User: A leucine on a loop of UMP-CMP kinase stands out in a site otherwise rich in arginines. What does this surface want from a 94-residue minibinder?

Target: MGCCCSAPPKAEETITEPKGPEVAADAQIVFVLGGPGSGKGTQCEMIIEEFGFAHYSAGDLLRAEVASGSEMGKGLEATMKEGKLVSSSVTISLLKKAIASACESGKRKFLVDGFPRALDQAEEFESEVLPCKLVLFFSCPMKVLQKRLLKRAKTSGRADDNMETIKKRFDTFLNASMPVVDHYEKQGKVAKISAEPSPEKIFKEVKKVLEAKGFTA

Starting binder: GLEAYVEEMKNMTPEQVVDRFAYLYENGLLTAEEMLELYQKVMKHFSMKQQKEFYEDLMLTSEGHNVLMFLVKNFPQMALQFDYFMEAPDDDDD

Co-folded model of the target and the binder:
């Protein structure tokens, strides 16, 4: 009677641990990249209305977490107060959680706004969440932020610069701070959108790009 | 070392700190890692509003902008930090 091990162990390798929502494998990720004030938020609103995307701004998720007073939010605020850089793993966990929750409610199309900014961040996001299908890259900063910086320049006594110079610095910063765009461009996943025209003209181009990638209203 | 710079800078405005960083960068006095460490140690003495002003002031001159570009090229996570502060509400009255 060598049947002392006759009861098989539970199939623990098939048991998932998470109780919460999971990212649906058929979810479609679109990265929305551009500097602060590039007008990408206005475009995201139009995409939401026309195509029914869910939208998550990395900066907004971080700010909301800080404002919530959660343990993570307190830790994020302390990190920034100490001058330390915010971990991309934290940002990815917040994005993953938001996307998974929206998948549970039936959403499948996602705008991830303002992230990733580096290749290792993109690789971690795609490993933890899903590969992206498309990158929308907006190349012009928002006029409101430009006006804010020009106002500050006047109060600091550095009024020898103008709006055009500040705009060029944003463009230079954006190009140098987004090496991830080159990575995705090599895969043919990038649509570069000039944000100089009116929002309506910009959206006509955005709509064409999304439709060419198989998104429908 | 860096503690002497920190003691000097902790009482400066964000604009003055940007000028001091530009001096250090232009004269090649610190490595990228040392400049990040100095940044972190100085920012500990700043309110969140002052940290936002530091990023704004980095954009206001060629010299400040060169520092920002140097730091972001060496430490891409700083671009996320830039976005956080630059998209925050403009509330100079806090």
């Amino acid at each position: 009677m060598g049947c002392c091990c006759s009861a098989p162990p539970k199939a623990e390798e098939t048991i998932t641990e998470p109780k919460g929502p999971e990212v649906a494998a058929d979810a479609q990720i679109v990265f929305v990249l551009g500097g602060p004030g590039s007008g990408k938020g206005t475009q995201c609103e139009m995409i939401i209305e026309e195509f029914g995307f869910a939208h998550y701004s990395a900066g907004d998720l971080l700010r909301a977490e800080v404002a919530s007073g959660s343990e993570m939010g307190k830790g994020l605020e302390a990190t920034m107060k100490e001058g330390k850089l915010v971990s991309s793993s934290v940002t990815i966990s917040l994005l993953k959680k938001a996307i998974a929750s929206a998948c549970e409610s039936g959403k499948r199309k996602f705008l991830v706004d303002g992230f990733p900014r580096a290749l290792d961040q993109a690789e971690e996001f795609e490993s933890e969440v899903l590969p992206c299908k498309l990158v929308l890259f907006f190349s012009c900063p928002m006029k409101v932020l430009q006006k804010r910086l020009l106002k500050r320049a006047k109060t600091s006594g550095r009024a020898d610069d103008n709006m055009e110079t500040i705009k060029k610095r944003f463009d230079t910063f954006l190009n140098a701070s987004m090496p991830v765009v080159d990575h995705y461009e090599k895969q043919g996943k990038v649509a570069k959108i000039s944000a100089e025209p009116s929002p309506e003209k910009i959206f006509k181009e955005v709509k064409k790009v999304l439709e060419a990638k198989g998104f429908t209203a | 070392g860096l503690e002497a710079y920190v003691e000097e800078m902790k009482n400066m405005t964000p604009e003055q700190v940007v000028d001091r960083f530009a001096y250090l960068y232009e004269n090649g006095l610190l490595t990228a890692e040392e400049m990040l460490e100095l940044y972190q140690k100085v920012m500990k003495h700043f309110s969140m509003k002052q940290q936002k002003e530091f990023y704004e002031d980095l954009m206001l001159t060629s010299e400040g902008h060169n520092v920002l570009m140097f730091l972001v090229k060496n430490f891409p996570q700083m671009a996320l930090q830039f976005d956080y502060f630059m998209e925050a509400p403009d509330d100079d009255d806090d």

Model: That leucine is the target's L85, which lies against the binder's third and sixth helices. All structures and changes in binding here are computed, not measured.

User: The first round makes the binder edit H65->F. What happens?

Model: H65, in helix 5, rests on target R169 and T172 and hydrogen-bonds to the R169 backbone. The edit ranks higher and gives the current lead. Phenylalanine loses the hydrogen bond but keeps both neighbours and adds target F173, suggesting that aromatic packing is worth more here.

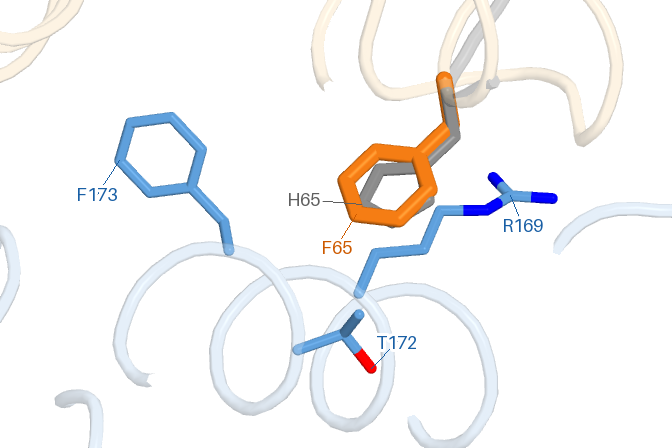
H65->F beside target R169, T172 and F173, with the old side chain gray, the new one orange and target residues blue. These views use one predicted model apiece and draw its polar contacts as dashes; only those that persist from model to model count as bonds in the text.

User: What about Q40->K, L60->I and T61->S together?

Model: Q40, in helix 3, touches target G83 and K84. L60, in helix 4, lies against target L149, R152 and A153, its backbone bonding to R169, while loop residue T61 meets target R158. The ranking is essentially unchanged, so the current lead stays. K40 only grazes target E82 and G83, I60 adds R158 but loses the backbone bond, and S61 retains R158. The two conservative swaps probably preserve most of the fit.

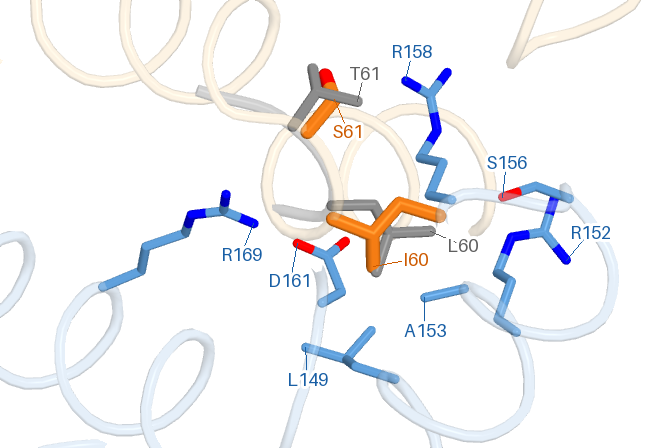
L60->I and T61->S near target L149, R152, A153, R158 and R169.

User: And E56->K with L80->A?

Model: E56, in helix 4, forms salt bridges with target R148 and R152 and touches L149. L80, in helix 6, rests on target F115. The pair ranks lower and is dropped. K56 merely brushes L149, and A80 has no lasting contact. Lysine facing arginines and the loss of nonpolar packing are both plausible causes.

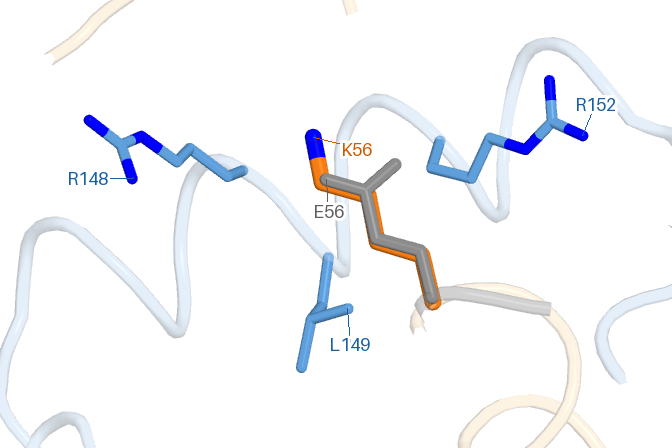
E56->K with target R148, L149 and R152.

User: How do E15->K and D57->N fare?

Model: E15, in helix 2, touches target S156 and pairs with R158, while D57, in helix 4, pairs with target R152. The combination is predicted to be damaging and is set aside. The binder cannot be placed reliably, so its new contacts are unknown, though removing two acids opposite arginines probably costs attraction.

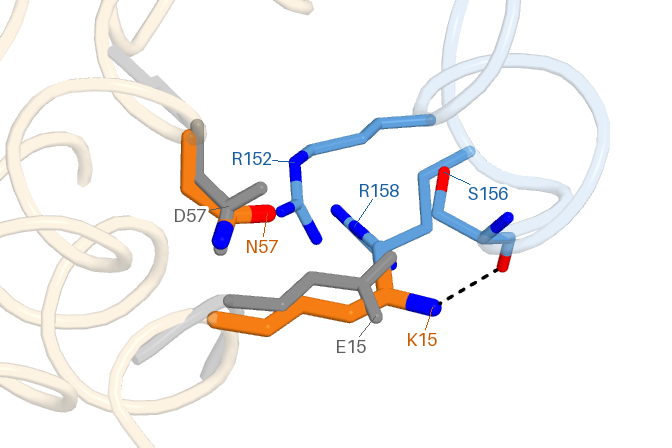
E15->K and D57->N with target R152, S156 and R158.

User: What does L60->I do alone?

Model: The leucine still contacts target L149, R152 and A153, with its backbone bonded to R169. The edit is predicted to be tolerated, with no real gain, and is not kept. Isoleucine retains all but R152, so the exact branching here seems to matter little.

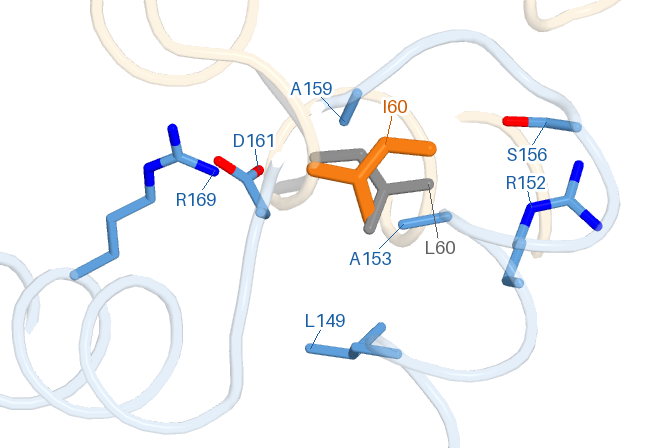
L60->I near target L149, R152, A153 and R169.

User: What about V72->I with M86->L?

Model: V72, in helix 5, touches target F173 and S177. Loop residue M86 lies against target P36, L145 and L149, its backbone bonding to R148. This design ranks lower and is discarded. I72 keeps only F173, and L86 keeps only L145 and the backbone bond. Binder F82 also loses target F170, although contacts appear elsewhere. The new shapes may fit this nonpolar patch less well, but neither edit can be singled out.

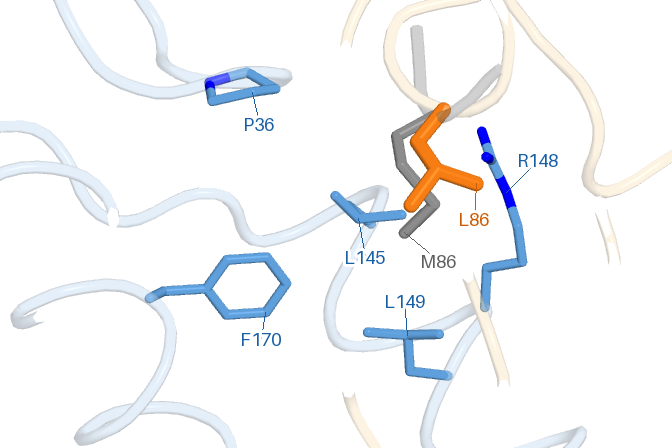
M86->L among target P36, L145, R148, L149 and F170.

User: And Q40->E with L60->E?

Model: Q40 sits against target G83 and K84, and L60 against target L149, R152 and A153. The pair is predicted to be advantageous, and both edits enter the current lead. E40 keeps its neighbours, while E60 forms a salt bridge with R152 and retains the backbone bond to R169. Binder Y39 gains target L85, though binder E53 and E87 each lose a salt bridge. Extra negative charge probably suits this basic surface, with each edit's share unknown.

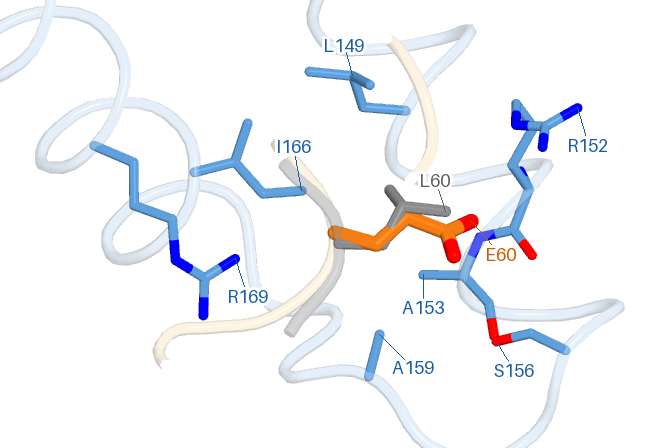
L60->E near target L149, R152, A153 and R169.

User: How about Y55->F, E56->M and M78->F?

Model: Y55, in helix 4, grazes target L85, and M78, in helix 6, packs against it. E56 pairs with target R148 and R152. The trio ranks lower, leaving the current lead in place. F55 has no persistent contact, F78 only skims L85, and binder Y39 loses it. M56 lies along target L145, R148, L149 and R152 without salt bridges. Lost charge pairing or looser packing around L85 could be responsible.

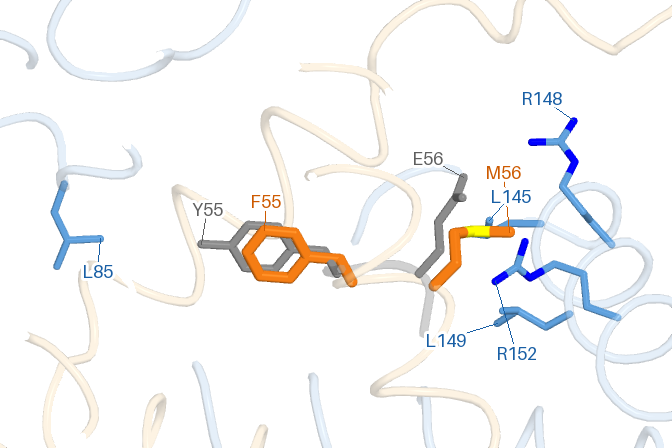
E56->M and Y55->F with target L85, L145, R148, L149 and R152.

User: What comes of L80->Y, D93->L and D94->N?

Model: L80 touches target S88 and F115. In the binder's tail, D93 brushes target K143 and K147, and D94 has no stable partner. The result ranks far lower and is dropped. Y80 touches F115 and hydrogen-bonds to target Q121, L93 meets target R148, and N94 stays free. These contacts do not explain the fall, though bulk at position 80 or reduced tail charge might.

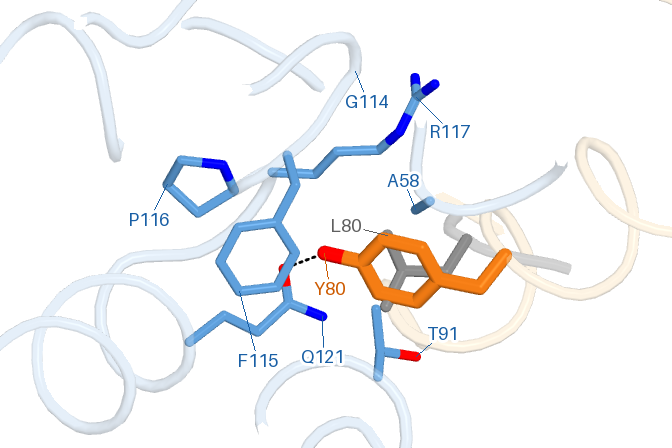
L80->Y near target A58, T91, F115, R117 and Q121.

User: And Q81->D by itself?

Model: Q81, in helix 6, lies on target L85 and hydrogen-bonds to the backbone of K84 and V86. The edit is predicted to be severely damaging, so glutamine stays. No dependable binding arrangement emerges. Aspartate is shorter and lacks glutamine's hydrogen-bond donor, so it probably cannot hold that backbone in the same way.

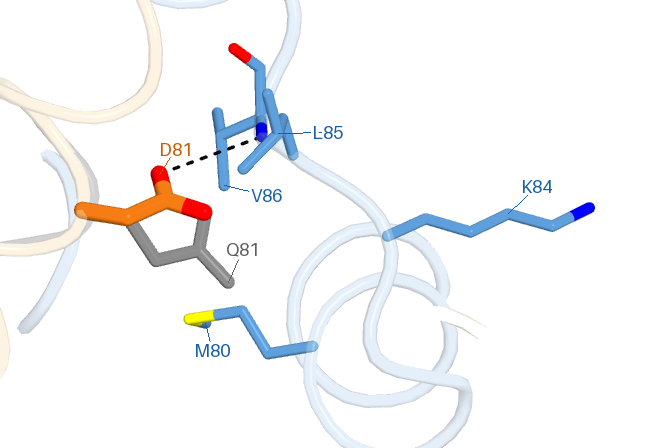
Q81->D with target M80, K84, L85 and V86.

User: What about M48->Y?

Model: M48, in helix 4, nestles against target M80 and K81. Tyrosine ranks far lower and is not carried forward. It makes no sustained target contact, suggesting that a rigid ring cannot settle where flexible methionine does.

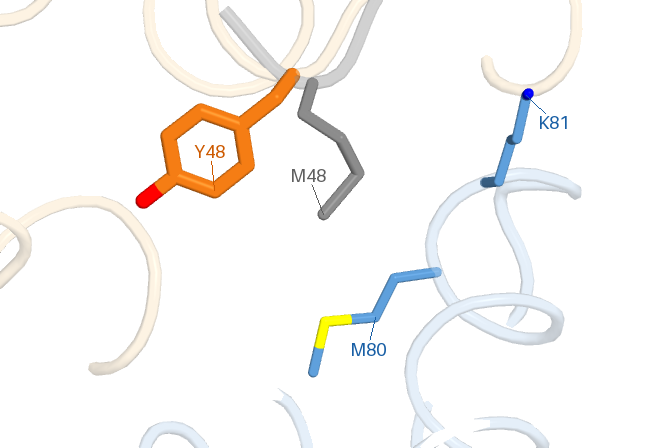
M48->Y beside target M80 and K81.

User: How does L80->V do?

Model: L80 still touches target S88 and F115. Valine ranks higher and joins the current lead. It contacts target L62 and V86 instead, and binder Q81 gains target M80, while binder M43 and M59 lose some packing. A compact nonpolar side chain may seat helix 6 better. That fits the alanine and tyrosine rounds, although both include other edits.

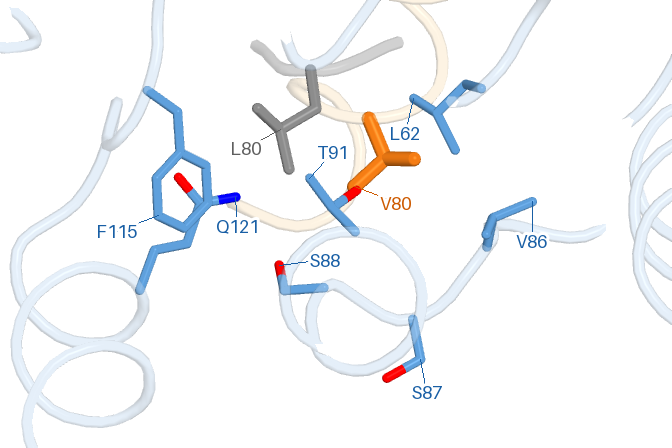
L80->V near target L62, V86, S88 and F115.

User: What about A22->V, M59->E and D91->E?

Model: A22, in helix 2, has no regular target contact. M59, in helix 4, touches target F170 and bonds through its backbone to R169. Tail residue D91 skims target G39, G41 and T42. The set is predicted to be advantageous, and all three pass into the current lead. V22 remains unengaged, the E59 backbone bonds to target R158, and E91 grazes target G37 and R152. The binder shifts, so that its Q77 bonds to the backbone of target V86 and S87, while its E15 and D19 lose their salt bridges to R158. The repositioning may explain the gain, but no single edit earns the credit.

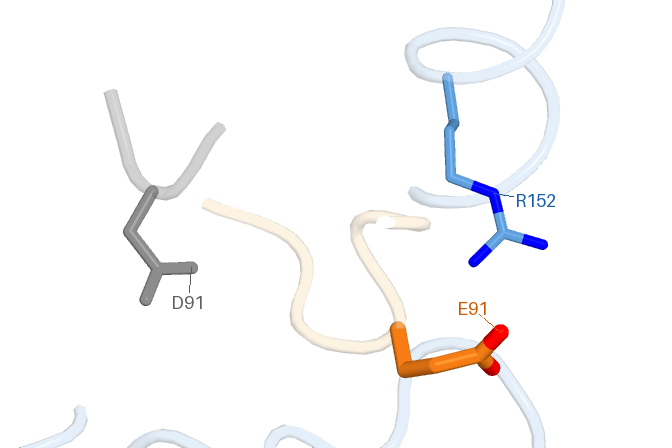
D91->E near target R152, with the old binder laid onto the new pose.

User: And E63->S with M78->Y?

Model: E63, in helix 5, has no consistent partner, and M78 rests on target L85. The ranking holds about level, so neither edit is kept. S63 hydrogen-bonds to target D160, and Y78 retains L85. The binder moves, restoring its E15 bridge to target R158 but losing the bonds from its S62 to D160 and its Q77 to target V86. Gains and losses may cancel.

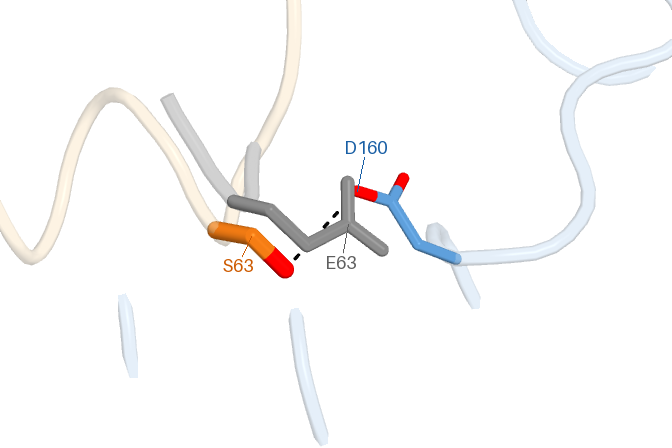
E63->S beside target D160.

User: What happens with K73->I and Y84->L?

Model: K73, in helix 5, lightly touches target N175 and A176. Y84, in helix 6, lies among target L62, R63, V66 and M80. This pair ranks far lower and is discarded. I73 has no lasting contact, L84 no longer reaches V66, and the binder shifts, losing the salt bridge from its E40 to target K84. Leucine may underfill the tyrosine's site, though the other edit could contribute.

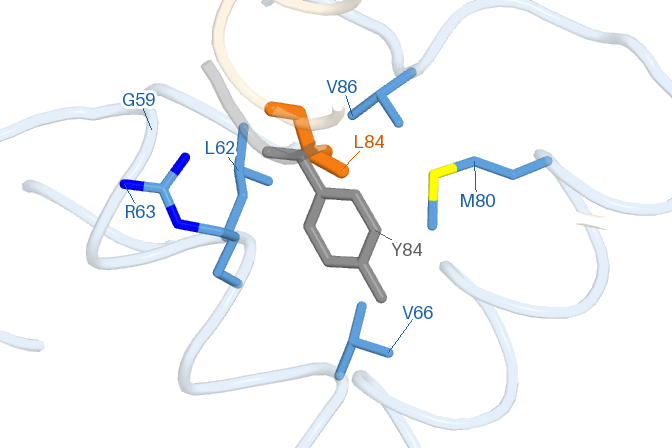
Y84->L among target L62, R63, V66 and M80.

User: How about E40->R with S62->Q?

Model: E40 touches target G83 and pairs with K84. S62, in helix 5, hydrogen-bonds to target D160 and touches T165. The combination is predicted to be damaging and is not adopted. R40 only brushes target E82 and G83, while Q62 switches to target K168, R169 and T172. Binder Q77 loses its bonds to the target backbone, which, along with the missing salt bridge, may outweigh the new contacts.

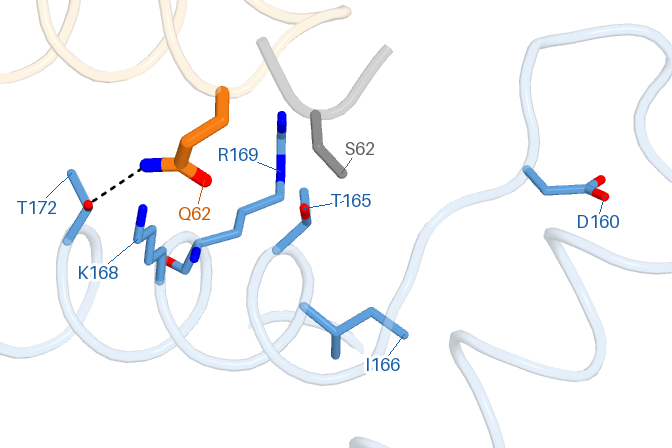
S62->Q near target D160, T165, K168, R169 and T172.

User: Which design comes out best, and what does this target want?

Model: The best carries A22->V, Q40->E, M59->E, L60->E, H65->F, L80->V and D91->E. It ranks far higher than the start, and its interface is predicted with confidence.

Its sequence: GLEAYVEEMKNMTPEQVVDRFVYLYENGLLTAEEMLELYEKVMKHFSMKQQKEFYEDLEETSEGFNVLMFLVKNFPQMAVQFDYFMEAPDEDDD

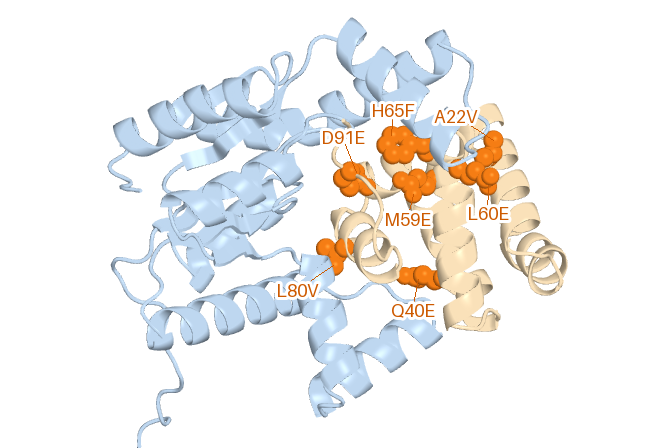
The whole final complex, with the target pale blue, the binder pale orange and side chains that differ from the start as orange spheres.

The predictions favor a close fit around the target's M80 to S88 stretch. The clearest evidence, from single binder edits, supports glutamine at 81 for hydrogen bonds to the target backbone, flexible methionine at 48 and compact valine at 80, plus phenylalanine at 65 beside target R169. In the final model, binder L36, Y39, Q77 and M78 also surround target L85.

Combined edits more tentatively favor tyrosine at binder position 84, serine at 62, and acids at 40, along helix 4 and in the tail, although several of those acids lack a stable partner in the final pose. The predictions argue against aspartate at 81 and tyrosine at 48 and, less certainly, against a large ring or alanine at 80 and against stripping negative charge from a binder facing this arginine-rich site.